# Substitutions in a Minibinder against the NusG Antitermination Factor

The target is the NusG antitermination factor from Spirochaetota; the sequence shown may be one domain of it.

Target sequence: MNYYSMQVITRQEKRFMQLAENAIAQFEKEQGVEITGKLLWPRRSLKIRKRGKTTQEQAPIFPGYLFWQAESLEPEVYWLLKRNSGFIRFLKSNYDIEPLTGASKELLVHFLNYGEVVGTSTVTFGTGDRIVVLSGPMKGLEGNIRKVNKRKGRAKIELMLYEQSFLIDFAFDGIKKAEGKEHE

Starting binder, the first incumbent: MSEAEKVAERIFKKLLAEAKKYKDVDEFAYELFSFYREIKKKYADEGEVDNKELIKLVMKFLEKFKEIKASQ

Folding the sequences together gives this model.
């Protein structure tokens, strides 16, 4: 299973997905073929407090990026995706398209294992208020945490997709152990 | 180049030489994709198809077609 990354206009990911899926469906109908594969939009959910109100809001984990999940990138899929409004380029470039490999692929698959919309991680705090991830999407990303807002329950995590860097907030809930102390 | 890529290029050259018969780039593209599917079926069972290179070839000929239509 491979993943092909594409850049689209930031904040137009949902619209692009709708256009692309409609174009693929129309092509399948007109040509009498079945296109295998799936367009993915990894997102995370946060609680947002605004003017005394709390709402649950989603945002992309990789702003401006979508992923085509398939065994291979077929020419008709490439054409159908590229032609939609909001398309910018395939990674690495339109001329050098490669499936995700190595750490970038592992990172994408990590989030997809929690679902296309990831939620709150469960954490505890050890000696010196060091964050310890017990479960959830932040698990395994502890070395990439750049800032912790304990009051809001957010950790700002640096993510790398090829050479593109993203600095994204992820939600957590703290748990206090019944006995109240970490083990050495 | 693989044998599949050589065959595709020959066919796409012939199709481009008949550019007048196609109304727009979509009609031409769908014909290219139809031949691509036949080529892939013929050679893919033997692991001889490189989709990255075939995509480059398809896009090369689509751009050539656009240039021809723009000059008419």
């Amino acid at each position: 299973m491979n993943y092909y990354s594409m850049q689209v206009i930031t904040r137009q990911e949902k619209r692009f997905m709708q256009l692309a899926e409609n174009a693929i469906a129309q092509f399948e109908k007109e040509q009498g073929v079945e296109i295998t594969g799936k367009l993915l939009w990894p997102r995370r959910s946060l609680k947002i407090r605004k003017r005394g109100k709390t709402t649950q809001e989603q945002a992309p984990i990789f702003p401006g990026y979508l992923f085509w999940q398939a065994e291979s990138l077929e020419p008709e899929v490439y054409w159908l995706l590229k032609r939609n409004s909001g398309f910018i380029r395939f990674l690495k470039s339109n001329y050098d398209i490669e499936p995700l490999t190595g750490a970038s692929k592992e990172l994408l698959v990590h989030f997809l294992n929690y679902g296309e919309v990831v939620g709150t991680s469960t954490v505890t705090f050890g000696t010196g208020d060091r964050i310890v991830v017990l479960s959830g999407p932040m698990k395994g990303l502890e070395g990439n945490i750049r800032k912790v807002n304990k009051r809001k329950g957010r950790a700002k995590i640096e993510l790398m997709l090829y050479e593109q860097s993203f600095l994204i907030d992820f939600a957590f809930d703290g748990i206090k152990k019944a006995e109240g102390k970490e083990h050495e | 180049m693989s044998e599949a890529e050589k065959v595709a290029e020959r066919i796409f050259k012939k199709l481009l030489a008949e550019a007048k018969k196609y109304k727009d780039v979509d009609e031409f593209a769908y014909e290219l994709f139809s031949f691509y599917r036949e080529i892939k079926k013929k050679y893919a069972d033997e692991g001889e198809v490189d989709n990255k290179e075939l995509i480059k070839l398809v896009m090369k000929f689509l751009e050539k077609f656009k240039e021809i239509k723009a000059s008419q």

The structures are computed, not measured, and each change in binding reflects how a structure prediction model rates that variant's interface.

## Tyrosine 30 to isoleucine

Problem: If tyrosine 30 to isoleucine went into the binder, would the complex with the target be more or less stable?

Solution: About equally stable, by prediction, so the incumbent keeps Tyr30. This residue sits on the binder's helix 2, against the target's Phe27 and Gln31. Ile30 still rests on Gln31 but loses Phe27, while the binder's Met59 picks up the target's Pro75. Isoleucine is also bulky and nonpolar, which may be why the exchange costs little.

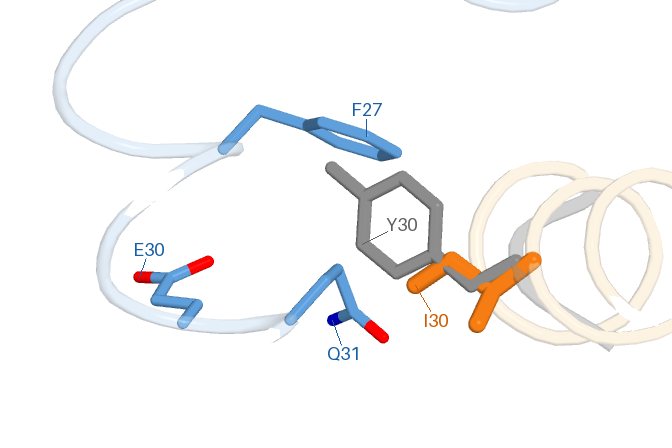
Tyrosine 30 to isoleucine near the target's Phe27, Glu30 and Gln31, with the old side chain gray, the new one orange and target residues blue. Throughout, dashed lines are the polar contacts of just the one model drawn; the text counts only contacts that most of the models share.

## Valine 25 to proline, asparagine 51 to aspartate, leucine 62 to tryptophan

Problem: If the variant with all three substitutions were made, would it lose grip on the target?

Solution: Yes, its predicted grip would loosen greatly, and the incumbent stands. In the incumbent, Val25 on helix 2 and Leu62 on helix 3 both lie against the target's Trp79, while Asn51 only grazes Ser72, Leu73 and Glu74. The model finds no reliable placement for the variant, so no new contacts can be read. Proline fits poorly within a helix, a likely contributor, but the three changes cannot be separated.

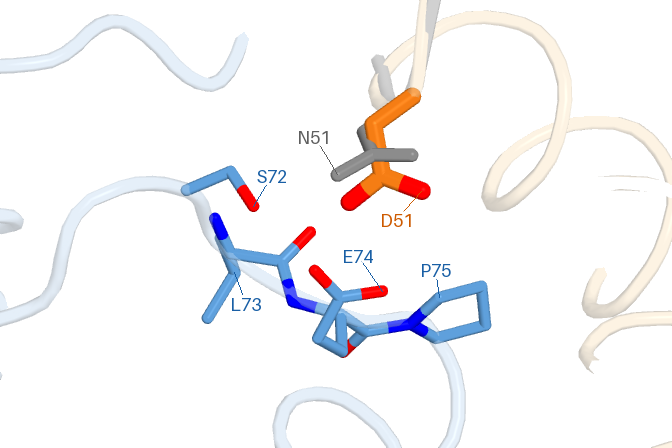
Asparagine 51 to aspartate near the target's Ser72, Leu73, Glu74 and Pro75, with the variant laid onto the earlier design's pose.

## Alanine 29 to serine

Problem: What happens to binding of the target when the binder carries alanine 29 to serine?

Solution: Binding probably deteriorates, according to the model, and Ala29 stays in the incumbent. Ala29 lies on helix 2 against the target's Trp79. With serine there, the model no longer settles on a dependable pose. Serine is barely larger but polar, and a plausible reading is that its hydroxyl is unwelcome beside the broad, largely nonpolar tryptophan.

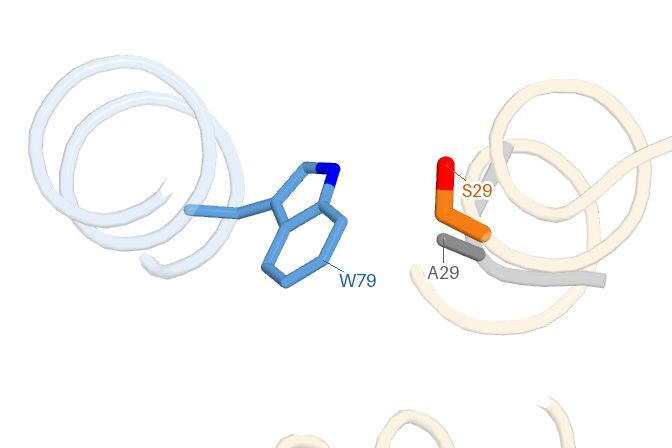
Alanine 29 to serine beside the target's Trp79.

## Isoleucine 55 to leucine, lysine 56 to glutamate, leucine 62 to asparagine

Problem: If these three substitutions went into the binder together, would the complex with the target be more or less stable?

Solution: Far less stable, the model predicts; the incumbent is unchanged. All three positions are on helix 3. Ile55 nestles among the target's Leu73, Glu74, Pro75 and Tyr78, Lys56 lightly meets Tyr95, and Leu62 covers Trp79. The variant has no trustworthy pose. Asparagine swaps a nonpolar side chain for a polar one beside Trp79, which may hurt, but the blame cannot be divided among the three.

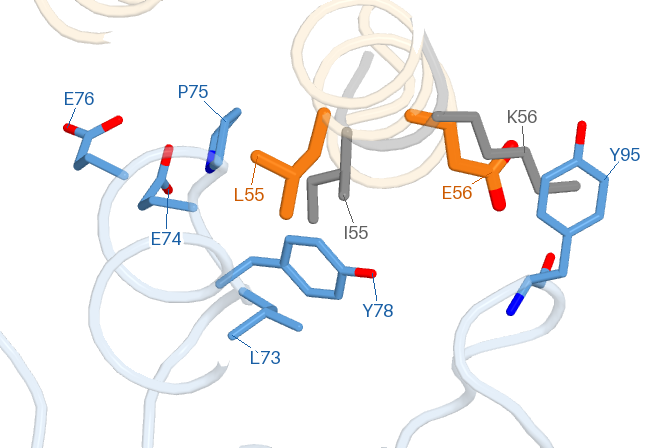
Isoleucine 55 to leucine and lysine 56 to glutamate near the target's Leu73, Glu74, Pro75, Tyr78 and Tyr95, with the variant laid onto the earlier design's pose.

## Tyrosine 30 to glutamate

Problem: If the tyrosine 30 to glutamate variant were made, would it lose grip on the target?

Solution: Yes, its grip is expected to loosen greatly, and Tyr30 remains in the incumbent. The tyrosine's contacts with the target's Phe27 and Gln31 give way to a complex the model cannot place with assurance. Isoleucine is tolerated here, so losing the aromatic ring is probably not the main trouble; a negative charge facing Phe27 is the likelier one.

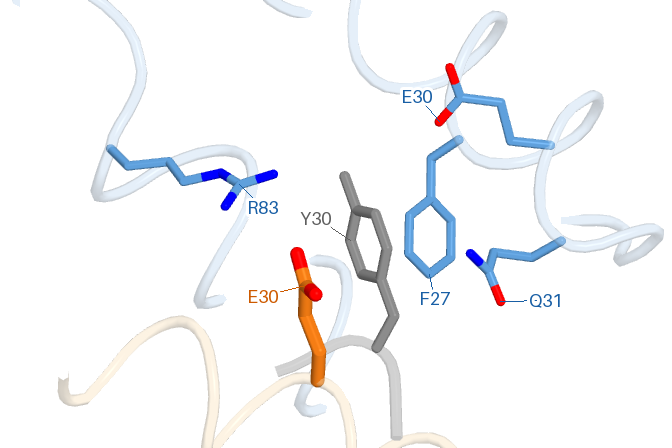
Tyrosine 30 to glutamate near the target's Phe27, Glu30, Gln31 and Arg83.

## Valine 25 to isoleucine

Problem: What happens to binding of the target when the binder carries valine 25 to isoleucine?

Solution: Binding probably stays level, as modelled, and the incumbent keeps Val25. On helix 2, valine touches the target's Trp79, and isoleucine does the same. Both side chains are branched and nonpolar, so the extra carbon seems to bring neither harm nor benefit.

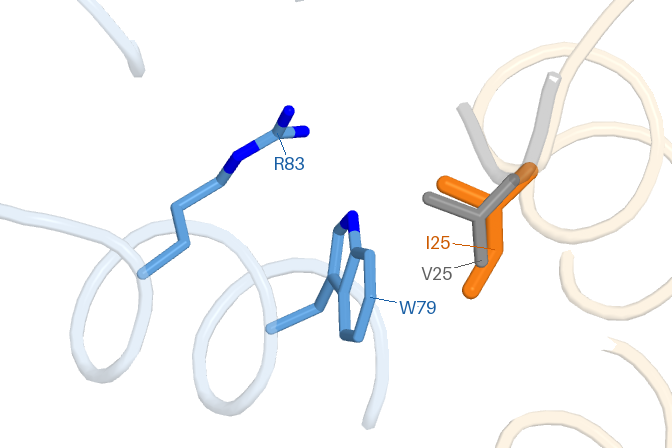
Valine 25 to isoleucine near the target's Trp79 and Arg83.

## Arginine 37 to alanine

Problem: If arginine 37 to alanine went into the binder, would the complex with the target be more or less stable?

Solution: Less stable, by prediction, so Arg37 stays in the incumbent. From helix 2, Arg37 makes only light contact with the target's Phe27, Gln31, Val33 and Glu76. The alanine variant has no dependable pose. Alanine is short and uncharged, so the loss of a positive charge near Glu76 may matter more than the sparse contacts suggest.

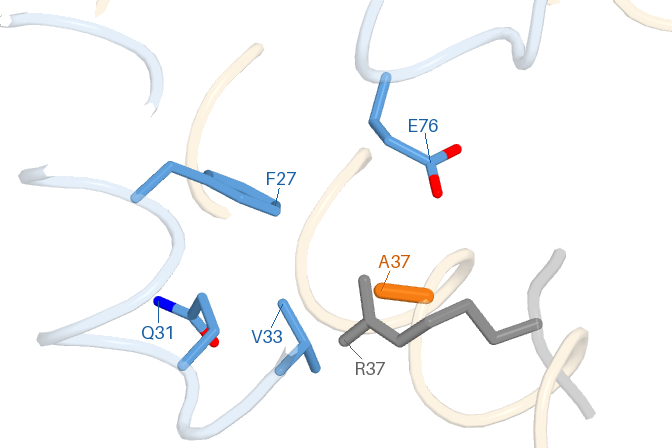
Arginine 37 to alanine near the target's Phe27, Gln31, Val33 and Glu76.

## Lysine 66 to isoleucine

Problem: If the lysine 66 to isoleucine variant were made, would it lose grip on the target?

Solution: No, its predicted grip would tighten, and this variant becomes the incumbent. Lys66, on helix 3, sits near the target's Lys82, where two positive charges oppose each other. Ile66 instead lies against Trp79. Nearby, the binder's Glu63 gains a hydrogen bond to Tyr78 and a salt bridge with Lys82, though Lys52 loses its salt bridge with Asp96. Relief of the like-charge clash probably helps.

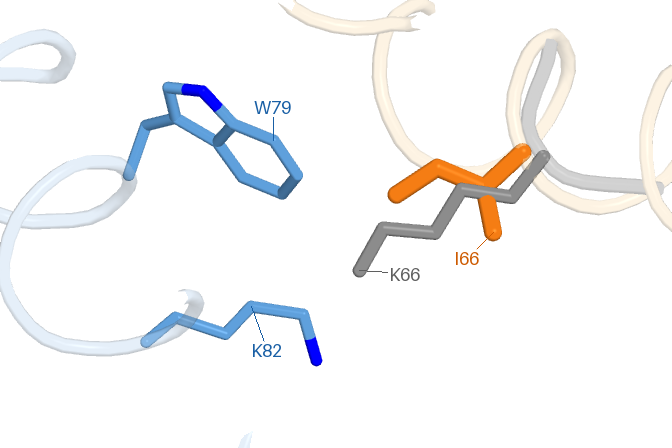
Lysine 66 to isoleucine near the target's Trp79 and Lys82, with the old binder laid onto the new pose.

## Isoleucine 66 to valine

Problem: What happens to binding of the target when the binder carries isoleucine 66 to valine?

Solution: Binding probably deteriorates, in the model's view, and the incumbent keeps Ile66. Valine has no steady contact with the target, whereas isoleucine reaches Trp79. On helix 2, Tyr30 loses a hydrogen bond to Arg83, Phe33 loses Phe27 and Arg37 loses Val33, while Tyr36 gains contact with Glu74. Valine is one carbon smaller, perhaps too short for this spot.

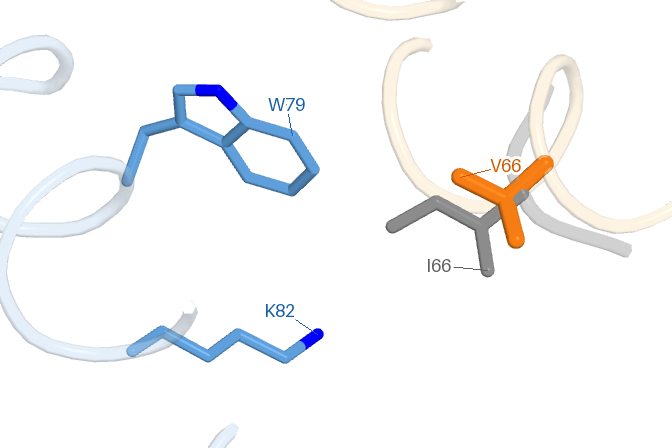
Isoleucine 66 to valine near the target's Trp79 and Lys82.

## Methionine 59 to isoleucine

Problem: If methionine 59 to isoleucine went into the binder, would the complex with the target be more or less stable?

Solution: More stable, the model predicts, and this variant becomes the incumbent, now carrying Ile59 and Ile66. Position 59 is on helix 3, and both side chains rest on the target's Tyr78. The contacts therefore do not explain the gain. One possibility is that isoleucine, being less flexible than methionine, gives up less freedom on binding.

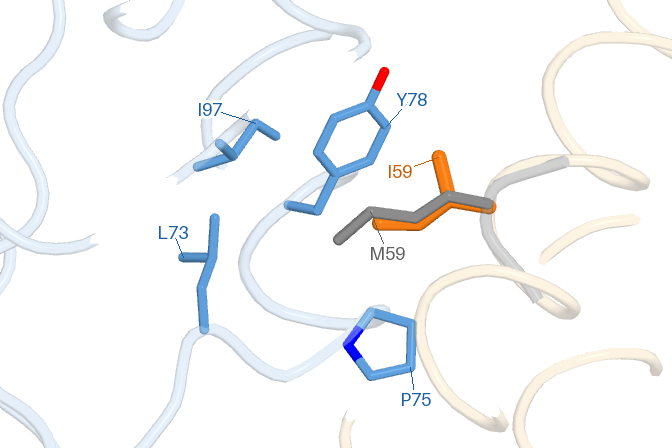
Methionine 59 to isoleucine near the target's Leu73, Pro75, Tyr78 and Ile97.

## Alanine 29 to asparagine

Problem: If the alanine 29 to asparagine variant were made, would it lose grip on the target?

Solution: Yes, its grip would loosen greatly, by prediction, and the incumbent retains Ala29. Asparagine still touches the target's Trp79, but its neighbors suffer: Phe33 loses Pro75 and Trp79 while gaining Val33, and Arg37 loses its salt bridge with Glu76. As with serine, a polar side chain fares badly here, and asparagine's larger size may add to the disturbance.

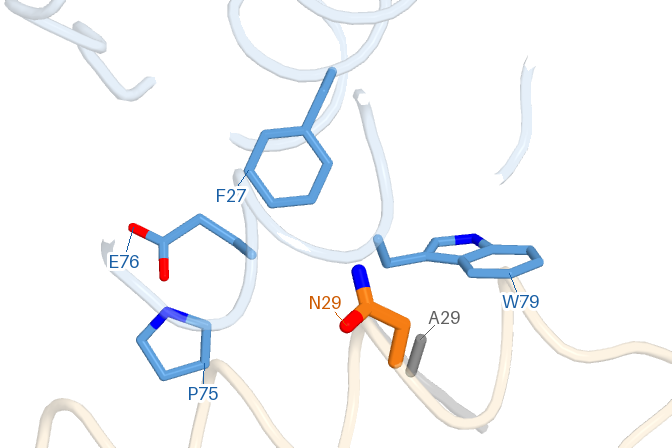
Alanine 29 to asparagine near the target's Phe27, Pro75, Glu76 and Trp79.

## Tyrosine 22 to phenylalanine, tyrosine 30 to asparagine, leucine 62 to isoleucine

Problem: What happens to binding of the target when the binder carries these three substitutions?

Solution: Binding probably deteriorates, as computed, and the incumbent stands. Residue 22, in a loop, has no steady target contact before or after. On helix 2, Asn30 merely brushes Phe27 and Gln31, which Tyr30 holds more firmly. On helix 3, Ile62 keeps Trp79 but loses Tyr78. Asparagine's small, polar side chain may weaken the hold on Phe27, though the substitutions are not tested separately.

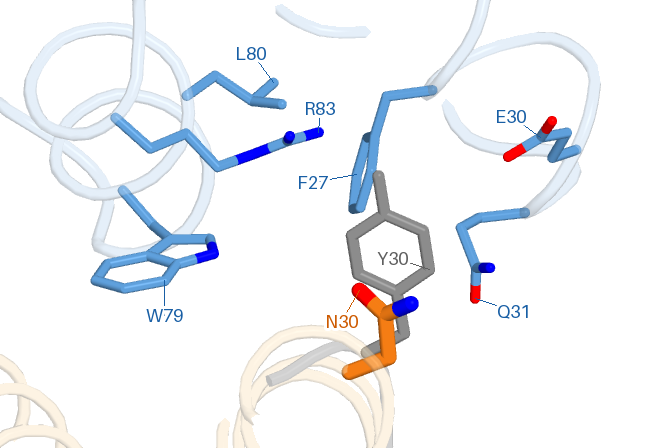
Tyrosine 30 to asparagine near the target's Phe27, Glu30, Gln31, Trp79 and Arg83.

## Tyrosine 36 to lysine, lysine 52 to glutamate, isoleucine 59 to methionine

Problem: If these three substitutions went into the binder together, would the complex with the target be more or less stable?

Solution: Far less stable, by prediction, so the incumbent is kept. Tyr36 on helix 2 hydrogen-bonds to the target's Glu74 and lies against Pro75 and Glu76. On helix 3, Lys52 forms a salt bridge with Glu98 and Ile59 meets Tyr78. No credible pose emerges for the variant. Glutamate at 52 would set negative against negative at Glu98, a likely handicap, but its share of the loss is unknown.

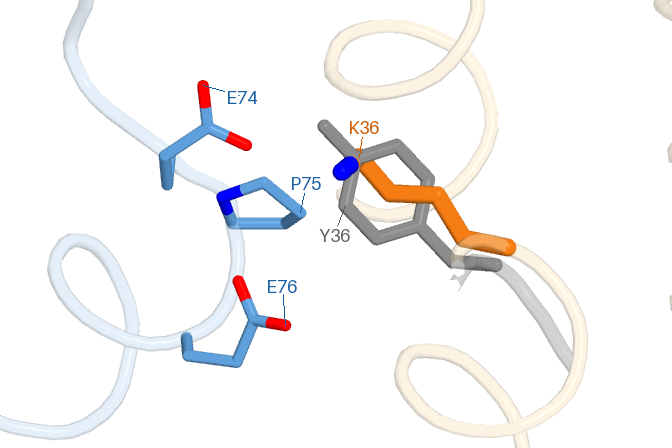
Tyrosine 36 to lysine near the target's Glu74, Pro75 and Glu76, with the variant laid onto the earlier design's pose.

## Aspartate 26 to glutamate, tyrosine 36 to tryptophan, arginine 37 to methionine

Problem: If the variant with these three substitutions were made, would it lose grip on the target?

Solution: Yes, its modelled grip would loosen greatly, and the incumbent remains. All three residues are on helix 2. Asp26 hydrogen-bonds to the target's Trp79 and pairs with Arg83; Tyr36 bonds to Glu74; Arg37 pairs with Glu76 and touches Val33. The variant cannot be placed reliably. Methionine carries no charge to pair with Glu76, which probably hurts, but the other two changes may too.

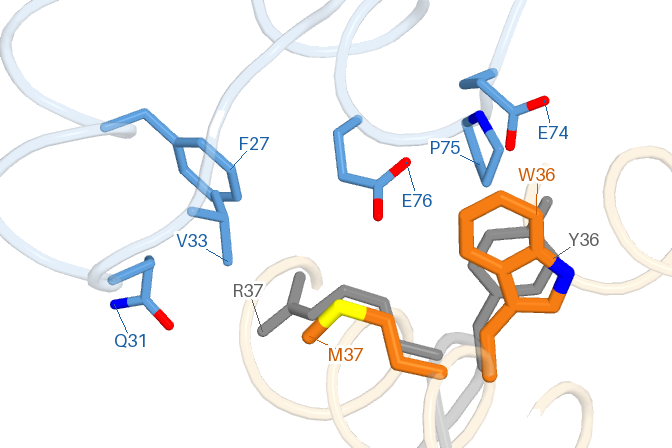
Tyrosine 36 to tryptophan and arginine 37 to methionine near the target's Val33, Glu74, Pro75 and Glu76, with the variant laid onto the earlier design's pose.

## Aspartate 26 to alanine

Problem: What happens to binding of the target when the binder carries aspartate 26 to alanine?

Solution: Binding probably deteriorates greatly, the model indicates, and Asp26 stays in the incumbent. This single substitution removes the side chain that forms a salt bridge with the target's Arg83, and the model then finds no convincing pose. Alanine has no charge to offer Arg83, which is the likely reason.

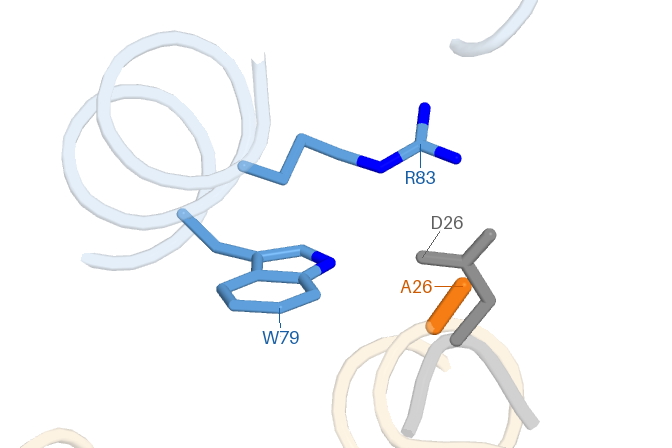
Aspartate 26 to alanine near the target's Trp79 and Arg83, with the variant laid onto the earlier design's pose.

## Tyrosine 30 to isoleucine, phenylalanine 35 to lysine, valine 58 to threonine

Problem: If these three substitutions went into the binder together, would the complex with the target be more or less stable?

Solution: More stable, by prediction, and this variant becomes the incumbent. On helix 2, Ile30 keeps Gln31 but gives up Phe27, and residue 35 has no steady target contact either way. On helix 3, Thr58 still meets Pro75, as Val58 does, and Ile59 now reaches Pro75 too. Ala29 loses Trp79 and Phe33 loses Phe27. The contacts do not clearly explain the gain, and no single substitution can claim it.

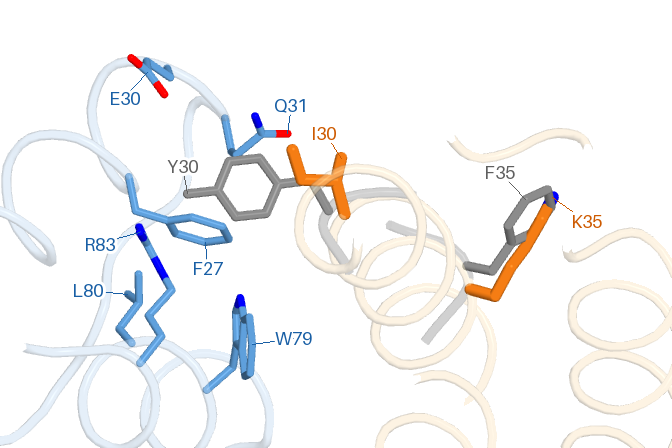
Tyrosine 30 to isoleucine and phenylalanine 35 to lysine near the target's Phe27, Glu30, Gln31, Trp79 and Arg83.

## The best design

The last incumbent is the best overall, with binding predicted to be far better than the starting binder's. It carries isoleucine at 30, 59 and 66, lysine at 35 and threonine at 58.

Final binder: MSEAEKVAERIFKKLLAEAKKYKDVDEFAIELFSKYREIKKKYADEGEVDNKELIKLTIKFLEKFIEIKASQ

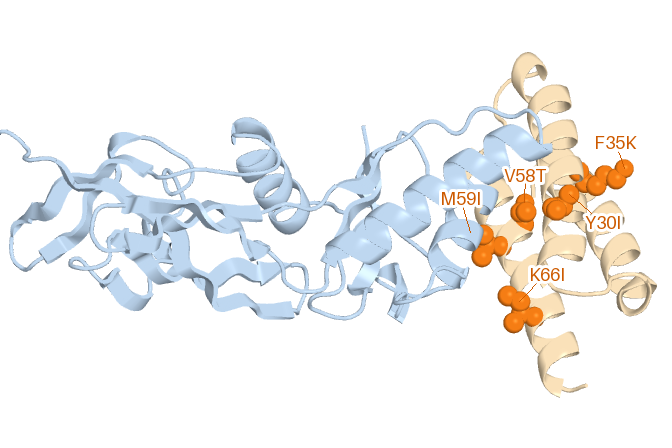
The whole final complex, with the target pale blue, the binder pale orange and the side chains that differ from the start as orange spheres.

## What this target wants from a binder

The predictions favor two binder helices that surround the target's Trp79 with nonpolar side chains and pair charges around it. Val25, Phe33, Leu62 and Ile66 all meet Trp79. Position 25 accepts valine or isoleucine; position 66 favors isoleucine over both lysine and the shorter valine. Position 29 calls for small, nonpolar alanine, since serine and asparagine both do worse. Position 59 favors isoleucine over methionine, for reasons the contacts leave open.

Charges should oppose those of the target. Asp26 facing Arg83 appears essential, and Arg37 near Glu76 is worth keeping. Lys40 with Glu74, Lys52 with Glu98, Lys56 with Asp96 and Glu63 with Lys82 follow the same logic, though none of these is tested alone. Tyr36, which bonds to Glu74, changes only in failing combinations, so its own weight is uncertain.

Position 30 tolerates tyrosine or isoleucine but not glutamate; asparagine is doubtful, having been tried only alongside other changes. The predictions advise against polar groups at position 29, a negative charge at position 30, and like charges facing each other, as Lys66 and Lys82 do at the start.